# Side-chain substitutions in an antibody Fv against a ThiS family protein

A surface that mixes charged and nonpolar groups poses a double problem. A binder must cover the nonpolar atoms while supplying partners for any charges it takes out of water. The site on this ThiS family protein was such a surface, with a charged loop leading into a helix that displayed both acidic and hydrophobic side chains.

Target sequence: MAKLRLLKTGHGDLCLAEWDKDRPETITDAAAAFAEHFTPGRLAFRLDGPGQTRPIRAFDATAPEILLVPAIQGG

Starting Fv: VH: EVQLQQSGAELVKPGASVKLSCTSSGFSFTDDFYQWVKQRPEEGLEWIGRIYPGDGYIKYDPKFQGKATITVDTSSNTAYLQLNSLTSEDTALYYCTRLEVGTVRLLEYWGQGTLVTVSA VL: DIQMTQSPASLSASVGETVTITCRASGNVGYYVSWFQQKQGKSPQLLVYSASRLADGVPSRFSGSGSGTQYSLKINSLQPEDFGTYYCQHTGRGPDTFGGGTKLEIK

The predicted pose of the binder on its target:
């Protein structure tokens, strides 16, 4: 199961969705969750293992894990 | 708009092989699943398998392992179904489908079907 | 492998009636059930996915429901264009097996 997570500053992270290529509908659900939570000012990364982090601009179903990083505090 | 264009009808002899094609127009070929479904005359639907061209992930119904091979050519946006060692049980209409899963709603498109007739 | 037992195999109904078609899975499929309509001589079309979500362009008189091993497709206020064959399919674990189909005939 691949995972979509949102990192909450100071509080750990939240699993927003999981998806499985054996069940294509789960990918649609994860893409919707990504679209809902990838708001302006947030960053998205795909995580492929230790030291293998890449920025992304759109949902990527091939990623084993996607992390959304919340906006840095405003002034 | 997305259209799936399948190759034309095939009349083949027992023991031969055939390769069916399904060409997709529209959005990126690598972002979606492609599936093949068999329908024998006057019978129901049988799922053969599915491929994800983005990373080559592939899944078959075990009943079709060795009978069917699903491949893709990303340069021509085409999915293929090869059927080996044809028998009369392989006479059927073969559908290609495209599942768009990277949107907020699941979309599924079906080709027109390709009739394969296996006759001596 | 999970098998889908679809019932009834055939059904006759009049325009305006409400009909229900069921599928029973041989194991829990976790809401991963789709429903298709196939009219004579045409390709199947997706009606419902994830048990209860309507596909784009499908009239609201269609609805899906169910959980665990029991799933249903309901057609309210049957229209002449609704006749044809209906299939369920699971996308749970193992091959994505279809039900045997239900032929809906309009009286």
């Amino acid at each position: 199961m691949a995972k979509l997570r949102l990192l909450k500053t100071g509080h750990g992270d939240l699993c927003l969705a999981e998806w499985d290529k054996d069940r294509p509908e789960t990918i649609t659900d994860a893409a919707a969750a990504f679209a809902e939570h990838f708001t302006p000012g947030r960053l998205a990364f795909r995580l492929d293992g230790p030291g293998q982090t890449r920025p992304i601009r759109a949902f990527d179903a091939t990623a084993p894990e996607i992390l959304l990083v919340p906006a840095i505090q405003g002034g | 708009e997305v259209q799936l264009q399948q190759s034309g009808a095939e009349l083949v002899k027992p023991g031969a092989s055939v390769k069916l094609s399904c060409t997709s127009s529209g959005f990126s070929f690598t972002d979606d699943f492609y599936q093949w479904v068999k329908q024998r005359p006057e019978e129901g639907l049988e799922w053969i398998g599915r491929i994800y061209p983005g990373d080559g992930y592939i899944k078959y119904d075990p009943k079709f392992q060795g009978k069917a091979t699903i491949t893709v050519d990303t340069s021509s946006n085409t999915a293929y179904l090869q059927l080996n060692s044809l028998t009369s049980e392989d006479t059927a209409l073969y559908y290609c489908t495209r599942l768009e899963v990277g949107t907020v709603r699941l979309l599924e498109y079906w080709g027109q079907g390709t009739l394969v007739t296996v006759s001596a | 492998d999970i098998q889908m037992t679809q019932s009834p195999a055939s059904l006759s109904a009049s325009v305006g009636e409400t009909v229900t078609i069921t599928c029973r899975a041989s194991g829990n499929v976790g809401y991963y059930v789709s429903w298709f309509q196939q009219k004579q001589g045409k390709s199947p079309q997706l009606l419902v996915y994830s048990a209860s979500r309507l596909a784009d362009g499908v009239p609201s008189r269609f609805s899906g429901s169910g959980s665990g091993t029991q799933y249903s497709l309901k057609i309210n206020s049957l229209q002449p264009e609704d006749f044809g064959t209906y299939y369920c399919q699971h996308t749970g674990r193992g091959p994505d097996t279809f039900g045997g189909g239900t032929k809906l005939e309009i009286k």

All structures were computed, and the consequence of each substitution was judged from a prediction rather than a measurement. Binder residues are labelled heavy or light and numbered sequentially along each chain, not by an antibody numbering scheme.

In the starting model, heavy Phe33, Leu99 and Val101 gathered around target Pro24. Heavy Asp55 formed a salt bridge with target Lys21, heavy Tyr57 hydrogen-bonded to target Asp22, and light Tyr32 lay against target Arg23, Glu25 and Thr26. Each step was compared with the parent sequence, meaning the best design up to that point.

## Step 1: heavy Gly102 to Thr, light Tyr32 to Phe

Predicted affinity fell with this pair. Heavy Gly102 had only grazed target Ala31, whereas light Tyr32 had rested on target Arg23, Glu25 and Thr26. The variant could not be placed confidently on the target, so contacts offered no explanation, and the parent sequence was retained.

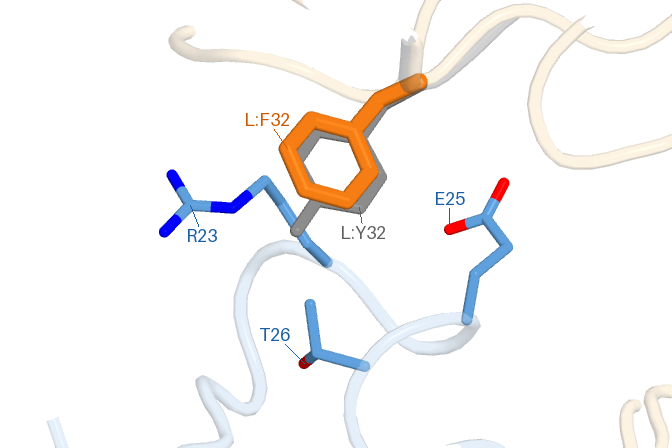
Light Tyr32 to Phe, laid onto the parent's pose beside target Arg23, Glu25 and Thr26, with the old side chain gray, the new one orange and target residues blue. The close-ups each come from a single predicted structure, whose polar contacts are dashed; only those that persist from model to model count as bonds in the text.

## Step 2: heavy Asp55 to Phe, heavy Val104 to Ile, light Tyr32 to His

These substitutions came out behind in the prediction and were dropped. No reliable pose emerged. Phenylalanine could not reproduce the salt bridge from heavy Asp55 to target Lys21, a plausible cost, but the other changes also altered contacting residues and may have contributed.

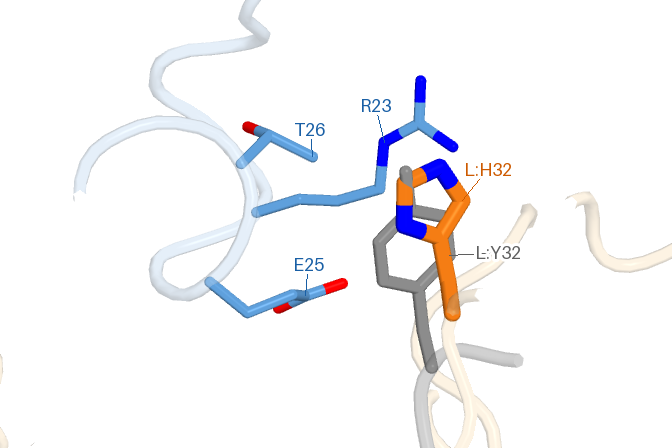
Light Tyr32 to His near target Arg23, Glu25 and Thr26.

## Step 3: light Tyr32 to Phe

Alone, this substitution gave a predicted gain and entered the parent sequence. The ring still covered target Arg23, Glu25 and Thr26, suggesting that the hydroxyl was dispensable. Hydrogen bonds also appeared elsewhere, from heavy Arg50 and Tyr57 to the backbone of target Lys21, and from light Tyr31 to target Asp29. The Fv may have settled into a better fit.

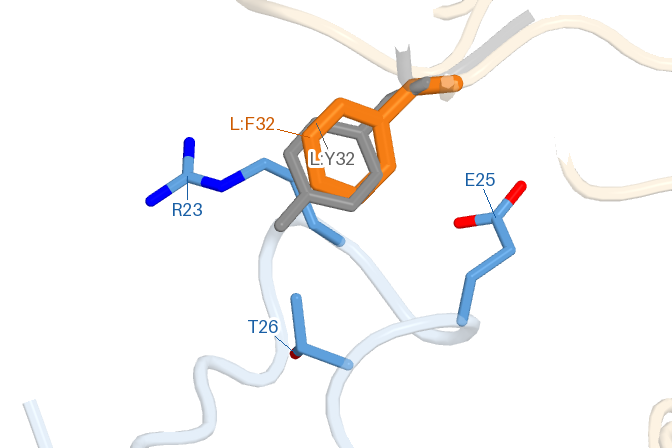
Light Tyr32 to Phe against target Arg23, Glu25 and Thr26.

## Step 4: heavy Tyr52 to Phe, Val104 to Pro and Leu106 to Met

Computed binding went up, and all three were carried forward. Heavy Phe52 kept the contact with target Lys21 and reached target Thr62. Heavy Pro104 sat on target Ala32, as valine had. The flexible heavy Met106 touched target Pro24 as well as Glu25. Broader packing and a stiffer CDR-H3 loop were both possible causes.

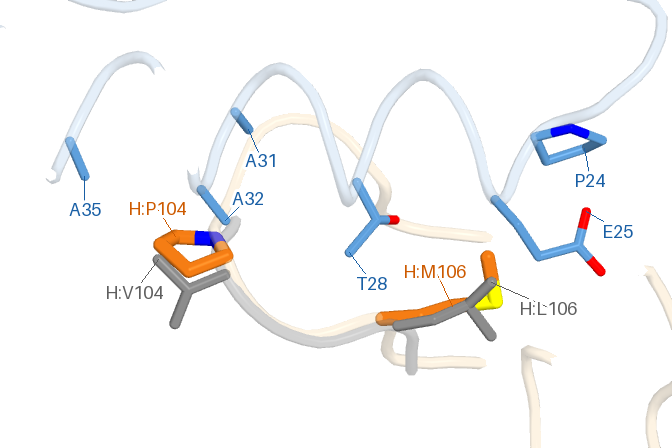
Heavy Val104 to Pro and Leu106 to Met beside target Pro24, Glu25, Thr28 and Ala32.

## Step 5: heavy Tyr57 to Leu, light Gly92 to Tyr

The pair was expected to hurt binding and was set aside. Heavy Tyr57 had hydrogen-bonded to target Asp22 and to the backbone of that loop, while leucine merely packed on target Lys21. Light Tyr92 gained packing and a backbone hydrogen bond with target Arg23, and heavy Lys59 formed a salt bridge to target Asp22. These additions apparently did not compensate.

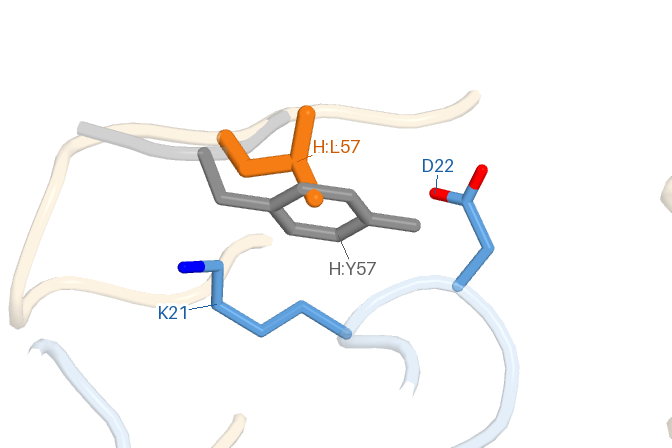
Heavy Tyr57 to Leu next to target Lys21 and Asp22.

## Step 6: heavy Gly102 to Thr and Leu107 to Arg

Predicted affinity rose, giving a new parent sequence. Heavy Thr102 packed against target Phe59, which glycine had scarcely reached. Heavy position 107 made no persistent contact with either side chain, though an indirect effect remained possible. Since the same threonine had been part of the loss in step 1, its value may have depended on the surrounding sequence.

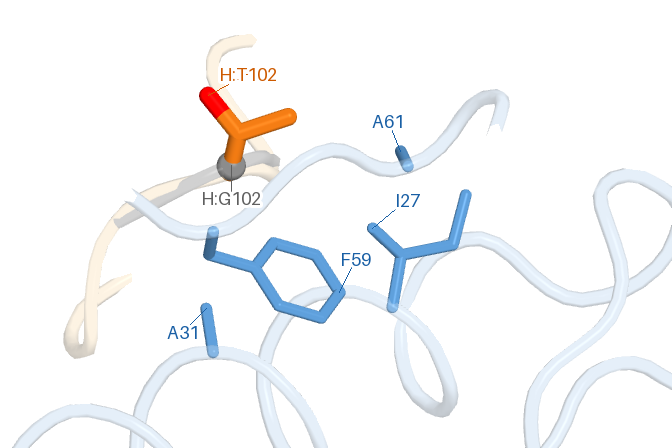
Heavy Gly102 to Thr near target Ile27, Ala31, Phe59 and Ala61.

## Step 7: light Tyr49 to Gly

This substitution caused a large predicted loss and was discarded. The framework tyrosine had only brushed target Thr28, but its removal also cost the salt bridge between light Arg53 and target Asp29. The ring probably supported neighbouring residues, a role that direct contacts would understate.

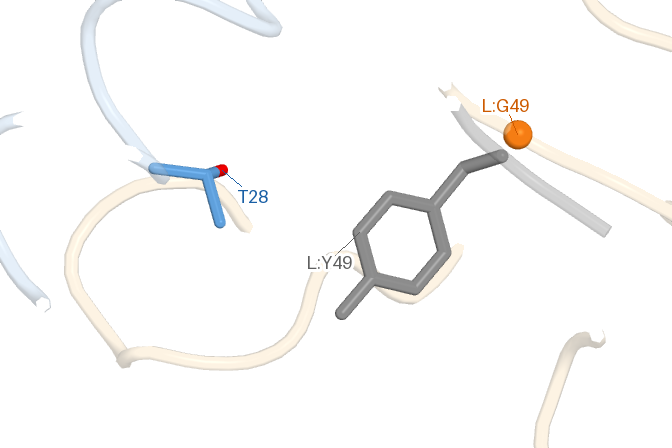
Light Tyr49 to Gly beside target Thr28.

## Step 8: heavy Arg50 to Lys and Leu99 to Phe

The variant came out far behind in the prediction and was not kept. Both original residues had packed on target Pro24, and the arginine had also hydrogen-bonded to the backbone of target Lys21 and Asp22. Lysine preserves charge but lacks the broad guanidinium group, and phenylalanine needs more room than leucine. Without a dependable pose, neither explanation could be checked.

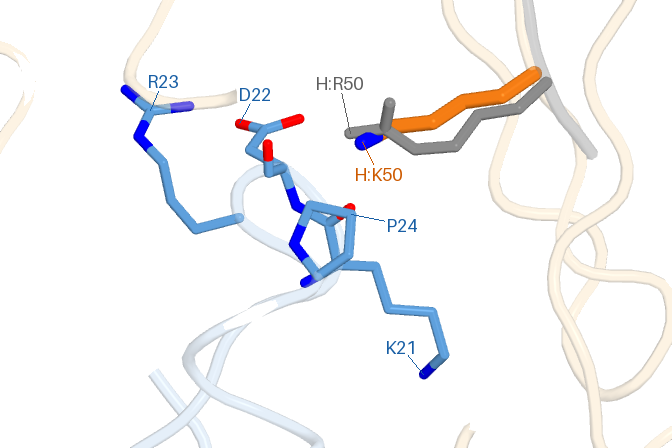
Heavy Arg50 to Lys, laid onto the parent's pose near target Lys21, Asp22, Arg23 and Pro24.

## Step 9: heavy Phe33 to Gln, heavy Phe52 to Ser, light Tyr31 to Thr

Computed binding dropped steeply, so the parent sequence stood. Heavy Gln33 only skimmed target Lys21, Pro24 and Ile27, where phenylalanine had packed. Heavy Ser52 lost target Lys21, and light Thr31 lost the hydrogen bond to target Asp29. Smaller polar groups seemed unable to replace the rings, although their separate costs were unknown.

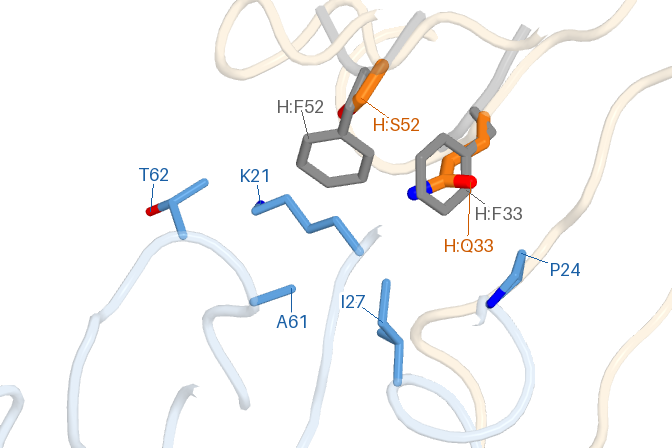
Heavy Phe33 to Gln and Phe52 to Ser near target Lys21, Pro24, Ile27 and Thr62.

## Step 10: heavy Phe52 to Trp, light Tyr31 to Trp

The two tryptophans lowered predicted affinity and were not adopted. Heavy Trp52 extended to target Ala61 and Thr62. Light Trp31 packed on target Glu25 and Thr26 but gave up the hydrogen bond to Asp29, and heavy Arg50 lost its bond to the target Lys21 backbone. Extra covered surface may have been a poor exchange for these polar interactions.

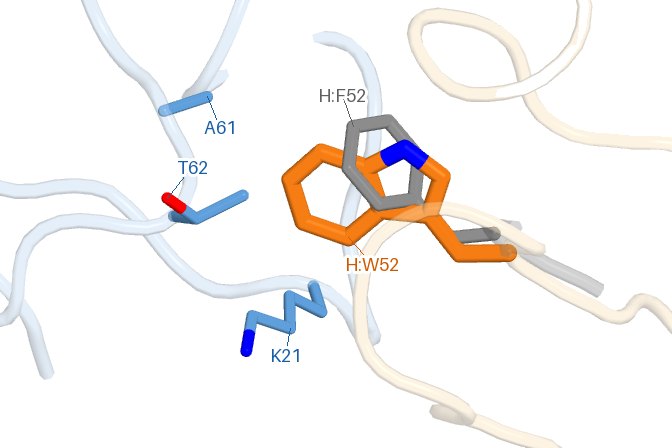
Heavy Phe52 to Trp beside target Lys21, Ala61 and Thr62.

## Step 11: heavy Phe52 to Tyr, Thr102 to Leu and Met106 to Leu

A predicted loss left the parent sequence unchanged. Heavy Tyr52 and Leu102 preserved the contacts with target Lys21 and Phe59, respectively. Heavy Leu106, however, lay only loosely against target Pro24 and Glu25, and heavy Pro104 lost its packing on target Ala32. A less snug CDR-H3 was a reasonable inference.

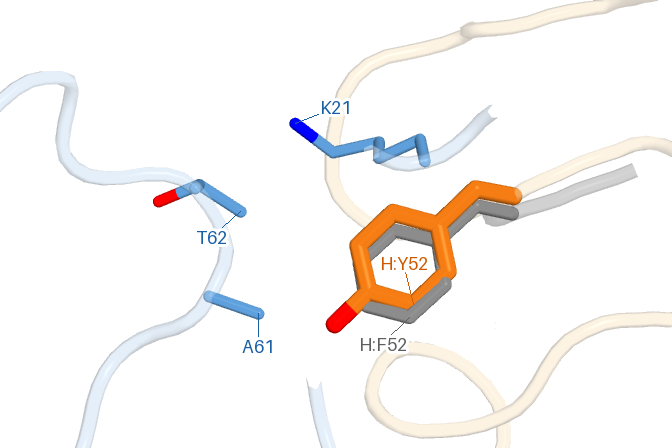
Heavy Phe52 to Tyr near target Lys21, Ala61 and Thr62.

## Step 12: heavy Asp55 to Asn

Predicted affinity fell sharply, and aspartate was retained. Asparagine is nearly the same size but neutral, so the salt bridge to target Lys21 vanished. Heavy Arg50, Phe52 and Tyr57 also lost interactions with the same target loop. The charge pair therefore appeared to anchor this whole edge of the interface.

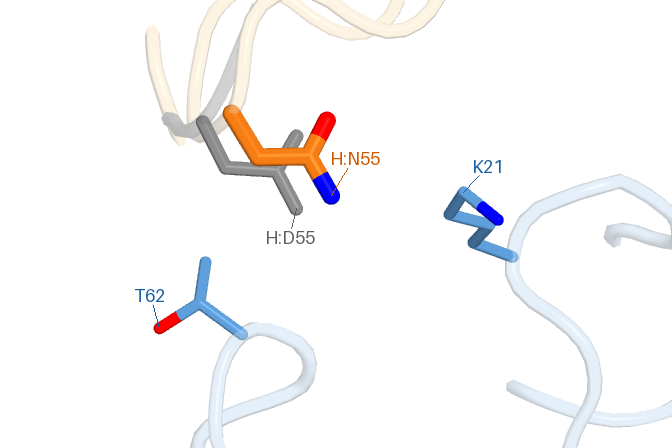
Heavy Asp55 to Asn beside target Lys21 and Thr62.

## Step 13: heavy Ser28 to Gly and Asp32 to Ala

This pair came out ahead in the prediction and joined the parent sequence. Neither CDR-H1 position touched the target steadily before or after, so contacts did not explain the gain. A change in loop conformation or the removal of negative charge might have been responsible.

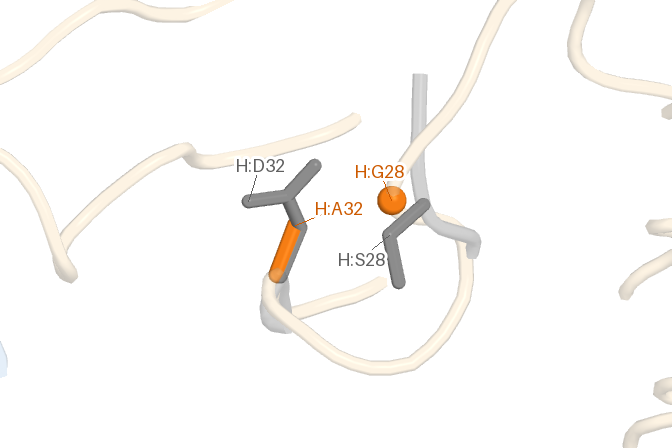
Heavy Ser28 to Gly and Asp32 to Ala, with no target residue close enough to be drawn.

## Step 14: heavy Phe33 to Asp and Asp55 to Leu

The result was a severe predicted loss, and both were rejected. The model found no convincing pose. Chemically, the pair put a charge where a ring had covered target Pro24 and Ile27, and a hydrocarbon where a carboxylate had met target Lys21. Either mismatch could have been costly.

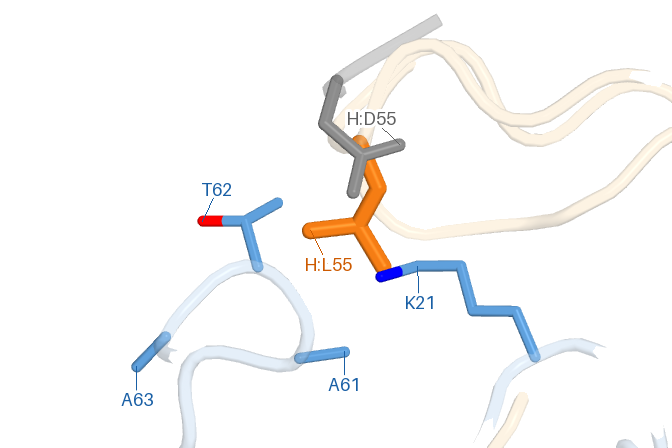
Heavy Asp55 to Leu, laid onto the parent's pose near target Lys21, Ala61, Thr62 and Ala63.

## Step 15: heavy Pro104 to Val

Restoring valine made computed binding go down, so proline stayed. Both side chains packed on target Ala32, and the contacts did not distinguish them. This step isolated one substitution from step 4 and suggested that proline helped through backbone shape or rigidity.

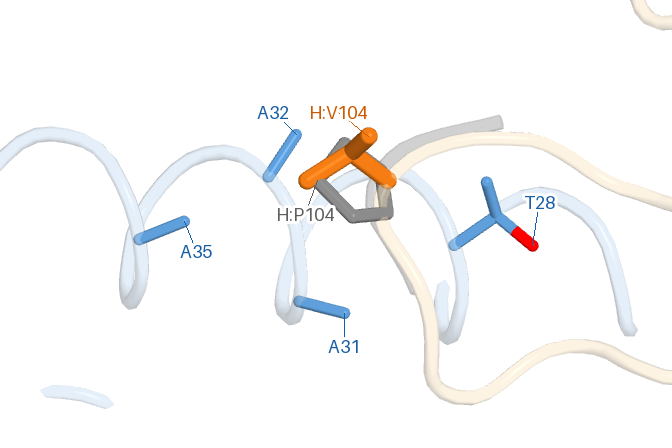
Heavy Pro104 to Val near target Thr28, Ala31, Ala32 and Ala35.

## Step 16: heavy Phe52 to Tyr and Arg105 to Lys

Predicted affinity was essentially unchanged, and the parent sequence was kept. Heavy Tyr52 packed on target Lys21, Ala61 and Thr62, while heavy Lys105 grazed target Thr28 as arginine had. Unless the effects cancelled, either ring suited heavy position 52, which pointed toward the CDR-H3 substitutions as the source of the loss in step 11.

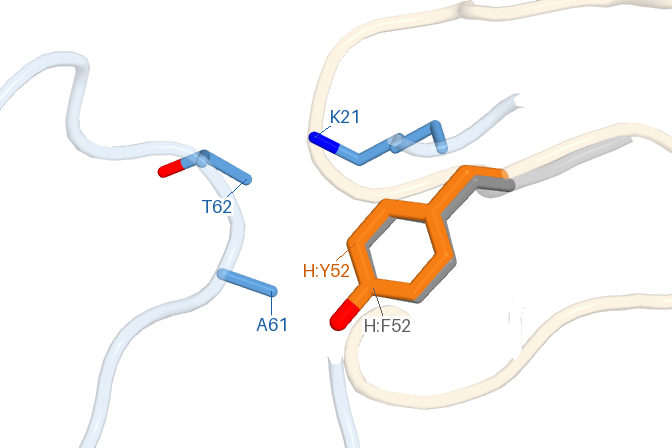
Heavy Phe52 to Tyr against target Lys21, Ala61 and Thr62.

## Step 17: heavy Leu99 to Pro

This substitution was expected to hurt binding greatly and went no further. Proline failed to maintain leucine's contact with target Pro24, and light Thr91 lost its packing there too. The shorter side chain probably left a gap, and its backbone constraint may have distorted the base of CDR-H3.

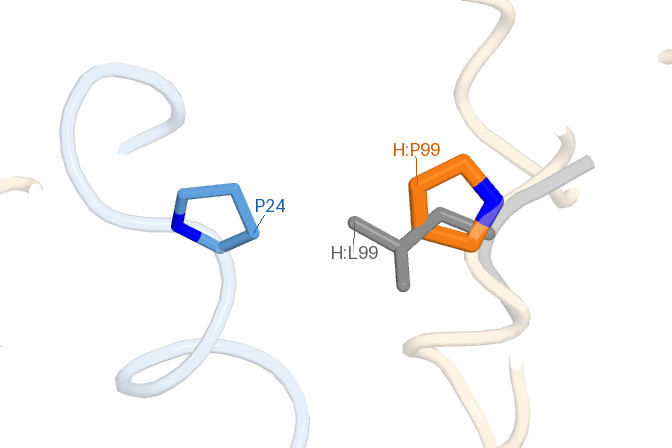
Heavy Leu99 to Pro beside target Pro24.

## Step 18: heavy Tyr57 to Arg, heavy Val101 to Pro, light Phe32 to Gly

Computed binding went down a long way, and the parent sequence remained. Heavy Pro101 retained valine's modelled contacts with target Pro24, Ile27 and Thr28, but light Gly32 gave up the ring's packing on target Arg23, Glu25 and Thr26. Heavy Arg57 gained a salt bridge to target Asp22, while heavy Asp55 lost its own to target Lys21, and heavy Phe33 and Phe52 slipped off that lysine. The new charge pair apparently could not offset this disruption.

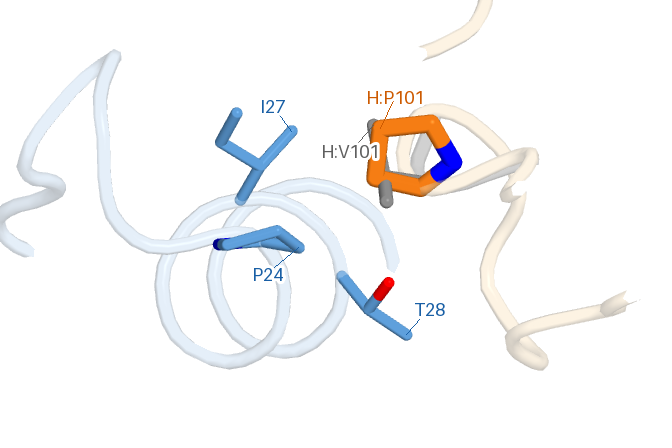
Heavy Val101 to Pro near target Pro24, Ile27 and Thr28.

## The resulting design

The best design was the parent sequence established in step 13. It combined light Phe32 with heavy Gly28, Ala32, Phe52, Thr102, Pro104, Met106 and Arg107. It came out far ahead of the starting Fv in the prediction, with a confidently modelled interface.

Final Fv: VH: EVQLQQSGAELVKPGASVKLSCTSSGFGFTDAFYQWVKQRPEEGLEWIGRIFPGDGYIKYDPKFQGKATITVDTSSNTAYLQLNSLTSEDTALYYCTRLEVTTPRMREYWGQGTLVTVSA VL: DIQMTQSPASLSASVGETVTITCRASGNVGYFVSWFQQKQGKSPQLLVYSASRLADGVPSRFSGSGSGTQYSLKINSLQPEDFGTYYCQHTGRGPDTFGGGTKLEIK

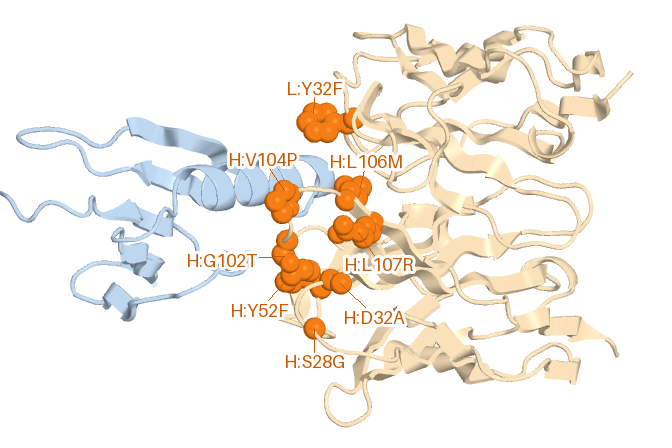
The whole final complex, with the target pale blue, the binder pale orange and side chains that differ from the start shown as orange spheres.

## What the predictions favored at this site

The predictions favored a hydrophobic enclosure for target Pro24 and Ile27, built from an aromatic at heavy position 33 and aliphatic side chains such as heavy Leu99, Val101 and Met106. Along the target helix, the heavy Val101 backbone hydrogen-bonded to Thr28, and proline was preferred to valine at heavy position 104, over Ala32.

The charged target loop called for specific partners: a carboxylate at heavy position 55 for Lys21, Phe or Tyr at heavy position 52 to lie against that lysine, and the hydrogen-bonding ring of heavy Tyr57 for Asp22. Heavy Arg50 was also worth preserving, though it was never tested alone. On the light chain, phenylalanine at position 32 suited target Arg23, Glu25 and Thr26, while Thr91 hydrogen-bonded to Glu25.

The clearest changes to avoid were neutralizing heavy Asp55, placing proline at heavy position 99 and removing the ring of light Tyr49. Combinations that shrank interface aromatics or traded established hydrogen bonds for bulk were also predicted to weaken binding.